The target is an antibiotic biosynthesis monooxygenase from an Anaerolineales bacterium. Its site is a largely helical surface, flanked by strands and loops, that mixes nonpolar and polar side chains.

Target sequence: MKNKHGGNVSATTIKRIGTMTAQPDKGDELAAFAREIIMPALQMAEGCLSCELLRSQSDPNTIMIIEHWTSEAHHQASVKHIRPEDIQRVMGLLAGAPAGDYYHSLTLFQADHAE

Starting design, a 94-residue minibinder: MLSPKEFKEELGEFLFKGILMYVKFSNLPVTEEEIENIVEDSGNDLKIIYEFLAEKLKKKGFDEAMLESLKKFLEEVKKEFIKEQYEKYLKEKQ

Here is the predicted structure of the unmutated complex.
Amino acid sequence: MKNKHGGNVSATTIKRIGTMTAQPDKGDELAAFAREIIMPALQMAEGCLSCELLRSQSDPNTIMIIEHWTSEAHHQASVKHIRPEDIQRVMGLLAGAPAGDYYHSLTLFQADHAE
Amino acid sequence: MLSPKEFKEELGEFLFKGILMYVKFSNLPVTEEEIENIVEDSGNDLKIIYEFLAEKLKKKGFDEAMLESLKKFLEEVKKEFIKEQYEKYLKEKQ
Repeated sequence: MKNKHGGNVSATTIKRIGTMTAQPDKGDELAAFAREIIMPALQMAEGCLSCELLRSQSDPNTIMIIEHWTSEAHHQASVKHIRPEDIQRVMGLLAGAPAGDYYHSLTLFQADHAE
Repeated sequence: MLSPKEFKEELGEFLFKGILMYVKFSNLPVTEEEIENIVEDSGNDLKIIYEFLAEKLKKKGFDEAMLESLKKFLEEVKKEFIKEQYEKYLKEKQ
């Protein structure tokens, strides 16, 4: 179902879409790090409403995390839930700096309920 | 073994990459240019780098736990660089 207020879909919450690309042959390690370290930290973080970890089919060294936050500030503060030594360790897995942006939702469609 | 000049240059690059990664990981309000400048101007001094970054983050309302995370991260980055240099030295002696 589409939002009735076409011009007012960006209320008080925000989406973060971030990507990380591993060095050659480090994709499994990066995916495991994201699953075991990043996702639990986001789950503990104040203001995290939902989160999905994705892995690119065309480039298995690339992951994406689609996050829904109460605010940008809540997302920014979430890094404190990851140990500094784990943040340093991911430096050794990445081909470059993480990338990402914030998005306001314009519309959402969900299919019929299963059963 | 790296000369003193080469050691300083490589440590600076390692610190720059680490800080940029940390900033981009959580989208902190610090520009790449600001990171480059503070690493260079500080002479790679972690205390000076931390004080600059912490001041910017405090002004944006980040709390003490966040500042402590940043401080410990900077320490981990430098520690890793030094470890890598020592391991290179040991391999060269073999």

None of these binders has been made or tested, so every structure and outcome is computed. Each trial mutates the parent sequence, the best binder so far, and only improvements are kept.

Q: What do alanine in place of Ile38, isoleucine in place of Val39 and glutamate in place of Lys72 do?

A: Predicted affinity falls sharply. The binder's positions 38 and 39, in helix 2, have no lasting target contact before or after, and position 72, in helix 4, still rests on the target's Pro84. These contacts leave the drop unexplained.

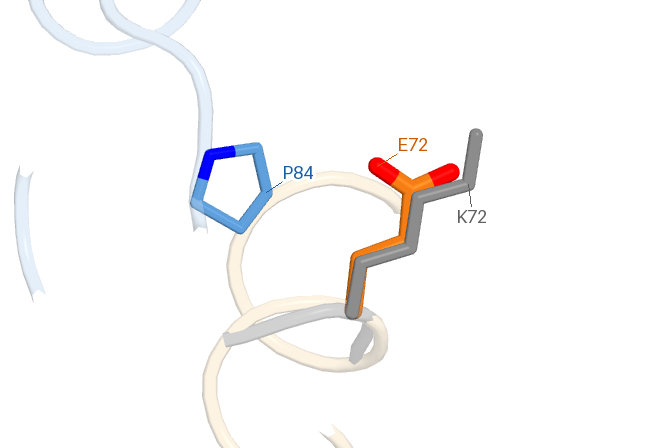
Glutamate in place of Lys72 near Pro84, with the old side chain gray, the new one orange and the target's residues blue. In every panel, a dashed line is a polar contact in that particular model; a bond that most other predictions lack is treated as absent in the text.

Q: How does methionine in place of Phe62 fare?

A: It is predicted to weaken binding. The loop's phenylalanine lies against the target's Gln76, which methionine only grazes. A flexible chain may cover this spot less well than a flat ring.

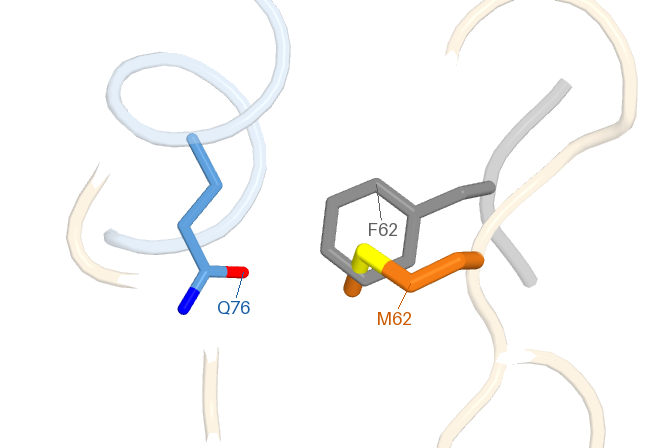
Methionine in place of Phe62, with the target's Gln76.

Q: What about tyrosine in place of Asp63 and glutamine in place of Glu80?

A: The binder is far less likely to bind, by the model, and has no reliable pose. Asp63, in a loop, forms a salt bridge to the target's Lys80 that tyrosine cannot make, while the binder's Glu80 meets the target's Gln88. Either mutation could be responsible.

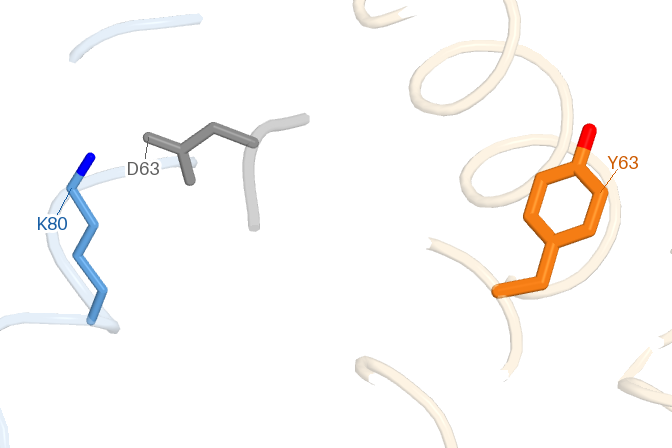
Tyrosine in place of Asp63, overlaid on the parent's pose, with the target's Lys80.

Q: Suppose we put phenylalanine in place of Tyr22, methionine in place of Phe25 and arginine in place of Met66?

A: Predicted affinity drops steeply, and the binder's placement becomes uncertain. All three original residues touch the target's Val79, so this nonpolar patch loses a neighboring hydroxyl and ring and gains a nearby charge. Their effects cannot be separated.

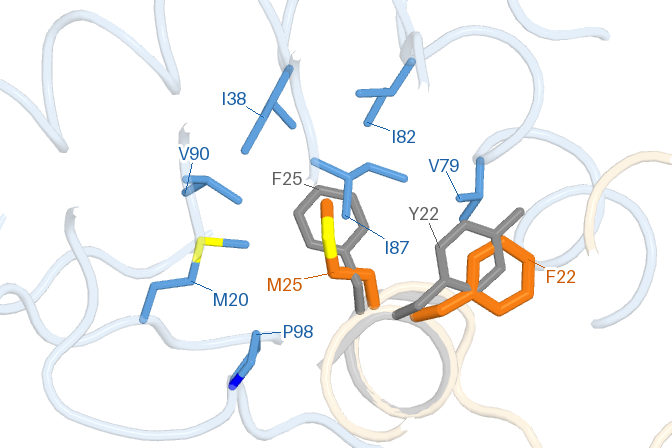
Methionine in place of Phe25 and phenylalanine in place of Tyr22, with target residues including Val79, Ile82 and Ile87.

Q: What does isoleucine in place of Met66 do?

A: Predicted affinity falls. This helix 4 side chain moves from the target's Val79 to Gln76 and Ala77, and the binder's Asn27 loses its hydrogen bond to Gln76, though it gains one to the target's Arg16. Shorter, branched isoleucine may lack methionine's reach.

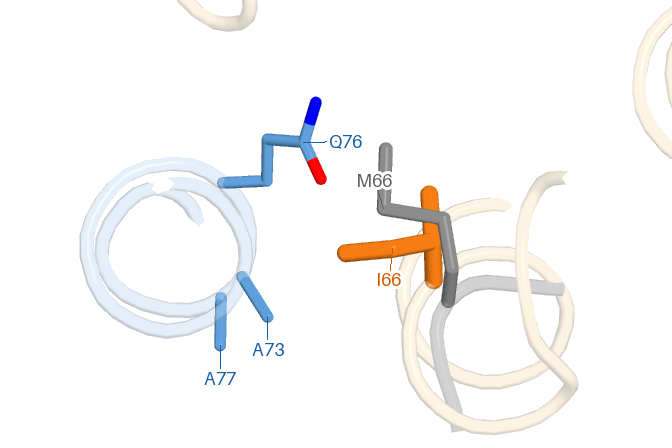
Isoleucine in place of Met66, the old binder overlaid on the new pose, with the target's Ala73, Gln76 and Ala77.

Q: How about histidine in place of Phe25?

A: The model makes binding much less likely and settles on no dependable pose. Phe25, in helix 1, nestles among the target's Ile38, Val79, Ile82 and Pro98. Histidine keeps a ring but is probably too polar for these neighbors.

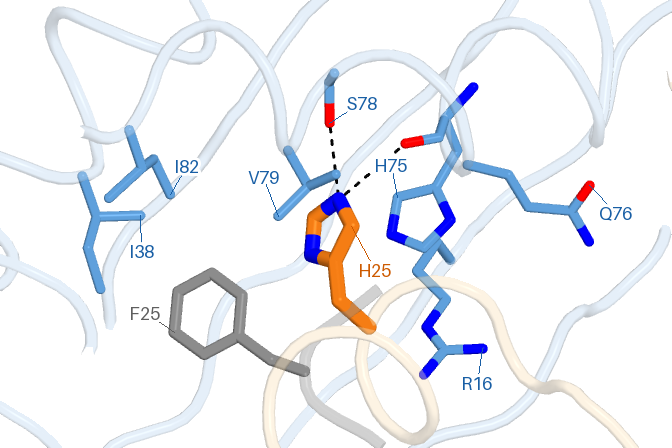
Histidine in place of Phe25, with target residues including Ile38, His75 and Val79.

Q: And aspartate in place of Phe25?

A: This is predicted to weaken binding greatly, again without a trustworthy pose. Burying a short, charged side chain in that greasy hollow would likely cost it its water and offer little in return.

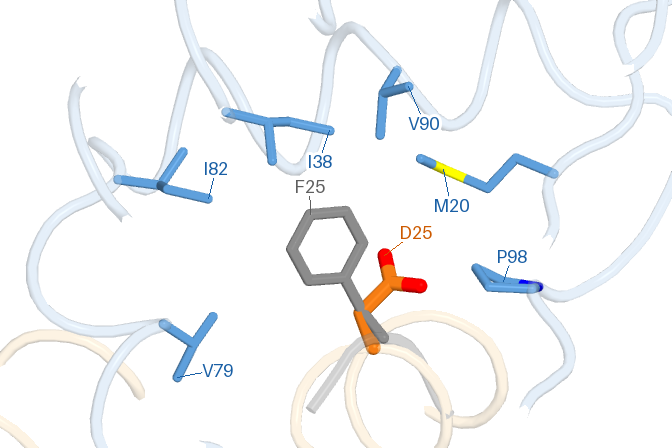
Aspartate in place of Phe25, overlaid on the parent's pose, with target residues including Val79, Ile82 and Pro98.

Q: What happens with methionine in place of both Gly18 and Phe62?

A: Predicted affinity rises, and this becomes the parent sequence. Gly18, in helix 1, hardly reaches the target's Met91, whereas methionine lies across Ile87, Gln88 and Met91. Position 62 still meets the target's Gln76. Since that mutation alone is unfavorable, the gain points to Met18, presumably filling empty space.

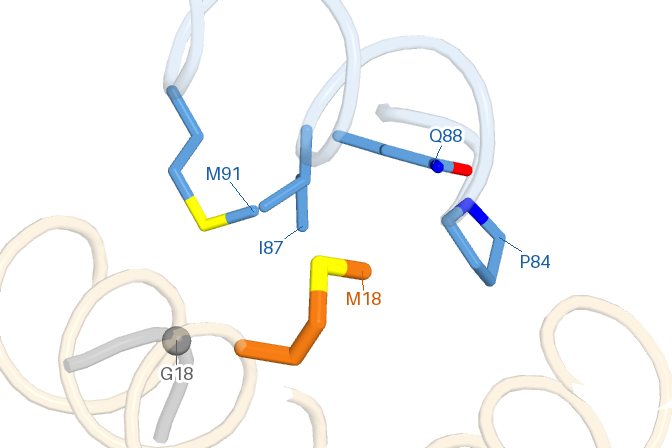
Methionine in place of Gly18, with the target's Pro84, Ile87, Gln88 and Met91.

Q: What follows from tyrosine in place of Phe14, lysine in place of Glu80 and arginine in place of Glu84?

A: Modelled binding weakens sharply. Tyr14 gains a hydrogen bond to the target's Gln88, but Arg84 loses the one glutamate makes there. Lysine removes a like-charge pairing with the target's Glu85, yet that apparent benefit does not rescue the combination.

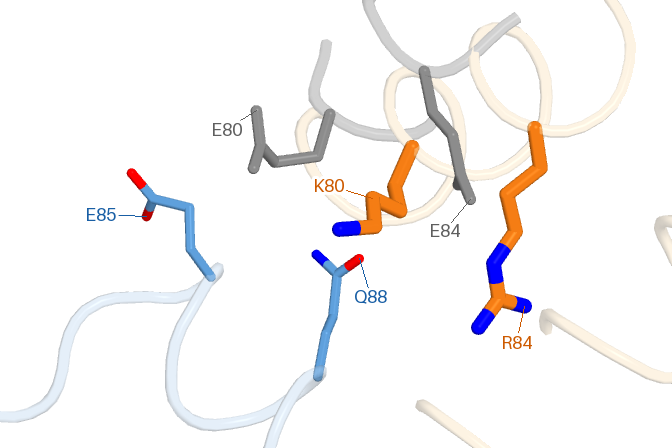
Lysine in place of Glu80 and arginine in place of Glu84, with the target's Glu85 and Gln88.

Q: How do leucine in place of Ser26, tyrosine in place of Lys60 and aspartate in place of Met66 fare?

A: Binding is far less likely, by the model. The binder shifts, and position 26 trades the target's Gln76 for Ile87. Tyr60 only brushes Gln76, and Asp66 loses methionine's contact with it. The binder's Met18 also leaves the target's Ile87, so the harm may lie in the overall rearrangement.

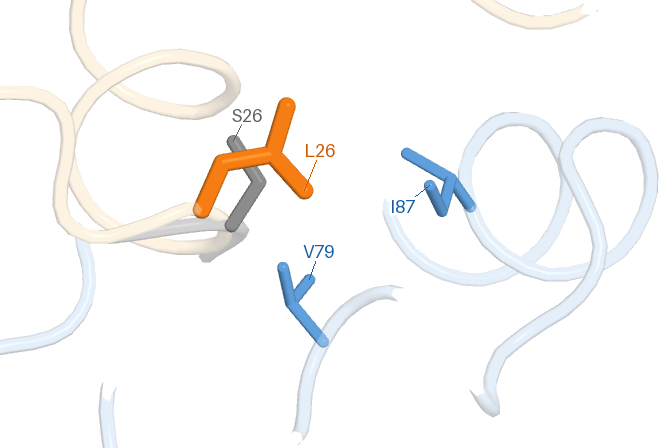
Leucine in place of Ser26, the old binder overlaid on the new pose, with the target's Val79 and Ile87.

Q: What about glutamate in place of Met18, alanine in place of Leu28 and leucine in place of Met62?

A: Predicted affinity plunges. The pose moves, and Glu18 keeps just a glancing touch on the target's Met91, while both loop positions loosen from the target's Gln76. A charge probably suits methionine's largely nonpolar spot poorly, though this trial does not isolate it.

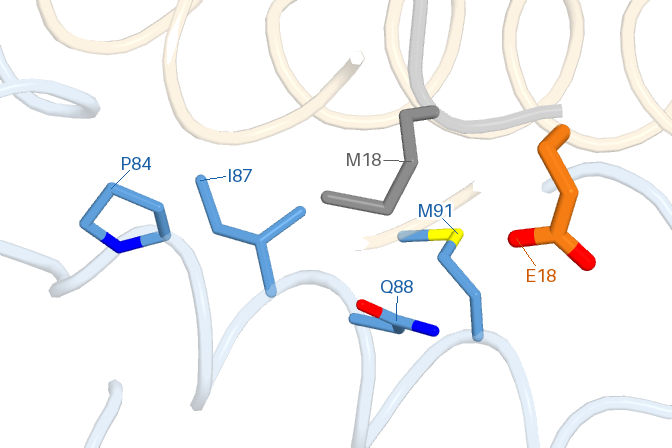
Glutamate in place of Met18, with the target's Pro84, Ile87, Gln88 and Met91.

Q: Suppose we try arginine in place of Phe25, isoleucine in place of Phe73 and aspartate in place of Glu84?

A: The set is predicted to weaken binding severely, leaving no credible pose. In the parent, both rings touch the target's Ile87, and Glu84 hydrogen-bonds to the target's Gln88. A charge in the nonpolar hollow is one plausible cause.

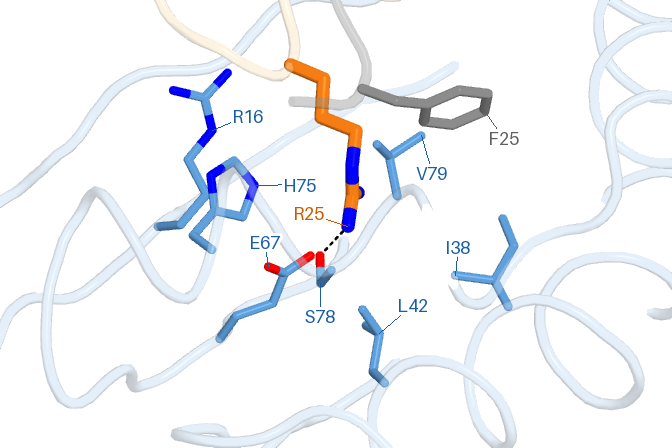
Arginine in place of Phe25, with target residues including Ile38, Glu67 and Val79.

Q: What does leucine in place of Glu80 do?

A: The binder is more likely to bind, by the model, and leucine is carried forward. This helix 4 glutamate sits beside the target's negative Glu85. Leucine packs against Pro84, Glu85 and Gln88, apparently exchanging repulsion for a broader fit.

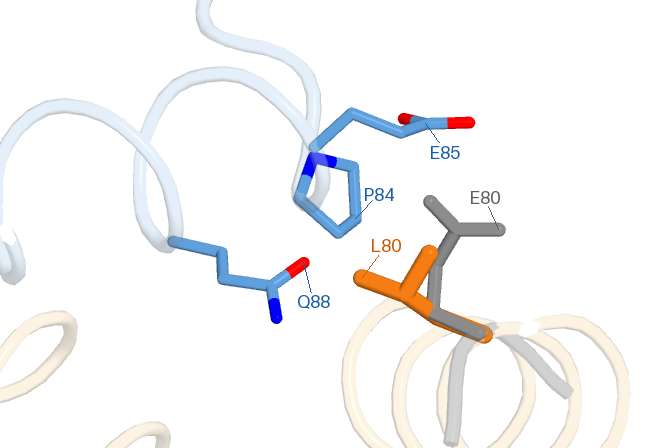
Leucine in place of Glu80, with the target's Pro84, Glu85 and Gln88.

Q: How about leucine in place of Phe73, alanine in place of Leu80 and aspartate in place of Glu84?

A: Predicted affinity falls a long way. Each helix 4 side chain shrinks: Leu73 only skims the target's Pro84 and Ile87, Ala80 scarcely meets its Gln88, and Asp84 loses the hydrogen bond there. Together they seem too short to span the gap.

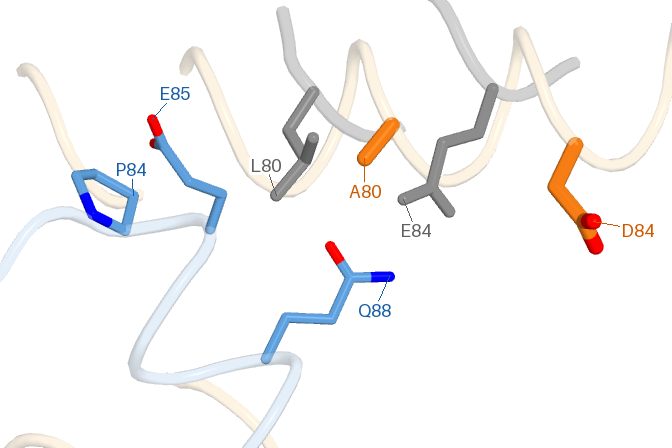
Alanine in place of Leu80 and aspartate in place of Glu84, with the target's Pro84, Glu85 and Gln88.

Q: What comes of methionine in place of Phe25, leucine in place of Ser69 and tyrosine in place of Phe73?

A: The trio is predicted to strengthen binding and becomes the parent sequence. Leu69 packs against the target's Ala77 and Lys80, where serine hardly reaches. Tyr73 keeps the ring's hold on the target's Pro84 and Ile87. Met25 retains the target's Ile87 and a backbone hydrogen bond to His75, but covers less than phenylalanine. Credit is shared, and methionine at 25, earlier part of an unfavorable set, may depend on context.

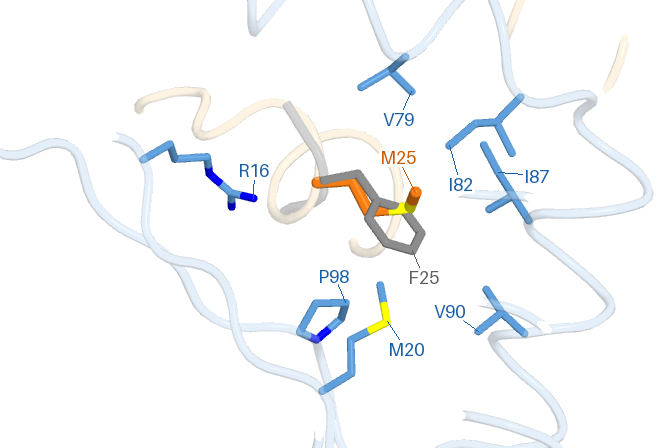
Methionine in place of Phe25, with target residues including Met20, Ile87 and Pro98.

Q: What does arginine in place of Lys58 do?

A: Predicted affinity is essentially unchanged, so the parent stays. Both side chains are positive, and neither engages the target from helix 3.

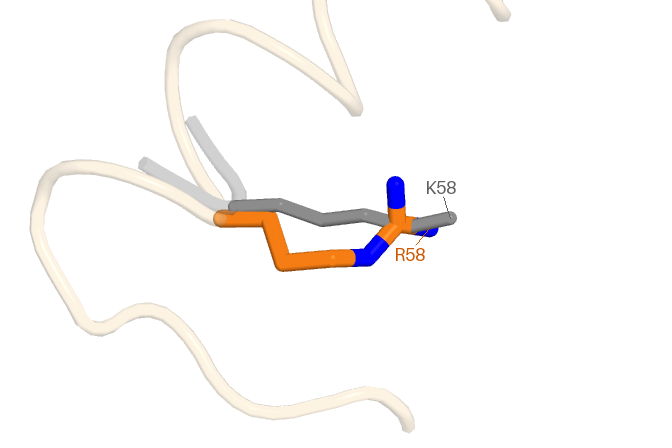
Arginine in place of Lys58, with no target residue close enough to draw.

Q: And alanine in place of Met25?

A: Binding becomes much less likely, by the model. The backbone hydrogen bond to the target's His75 survives, but contact with its Ile87 disappears. Being nonpolar seems insufficient here without bulk.

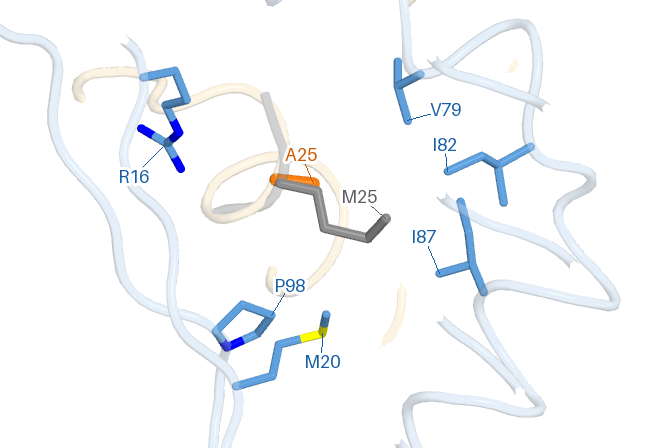
Alanine in place of Met25, with target residues including Val79, Ile82 and Ile87.

Q: What about glutamine in place of Lys17?

A: Modelled affinity holds about level, and lysine stays. Both residues lean from helix 1 onto the target's Met91, suggesting that charge matters little here.

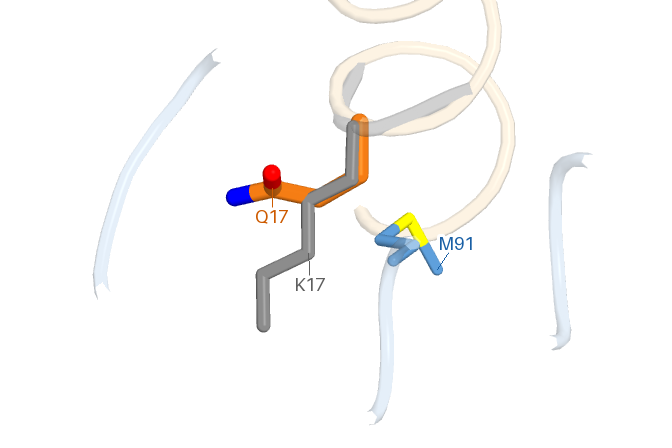
Glutamine in place of Lys17, with the target's Met91.

The best design carries Met18, Met25, Met62, Leu69, Tyr73 and Leu80. It is predicted to bind far better than the start, with a confidently modelled interface.

Final sequence: MLSPKEFKEELGEFLFKMILMYVKMSNLPVTEEEIENIVEDSGNDLKIIYEFLAEKLKKKGMDEAMLELLKKYLEEVKKLFIKEQYEKYLKEKQ

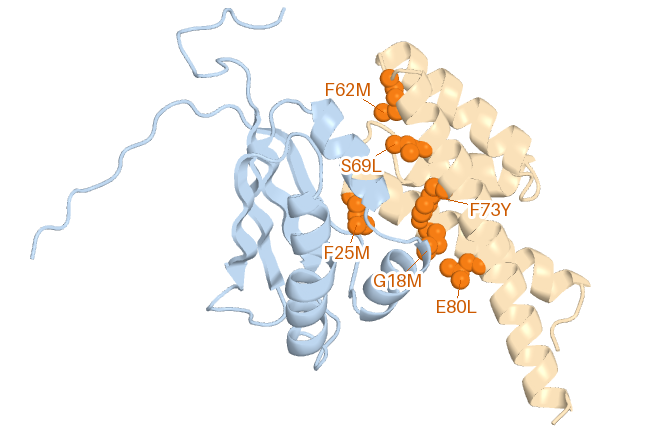
The final complex, target pale blue and binder pale orange, with side chains that differ from the start as orange spheres.

The predictions favor sizeable nonpolar side chains on the binder's helices 1 and 4. Methionine at 18 covers the target's Ile87, Gln88 and Met91, alongside the binder's unmutated Met21. Position 25 suits phenylalanine or, in the right setting, methionine. On helix 4, the favored design has methionine at 66 and leucine at 69 by the target's Ala77, an aromatic ring at 73 over its Pro84 and Ile87, and leucine at 80 beside its Glu85. Polar contacts complete the interface, with the binder's Glu84 bonding to the target's Gln88 and the binder's Asn27 to the target's Arg16.

The predictions argue against small, polar or charged residues at binder position 25, isoleucine at 66 and a negative charge at 80. On weaker evidence from combined mutations, they also discourage a charge at 18 and shortening the side chains at 73, 80 and 84.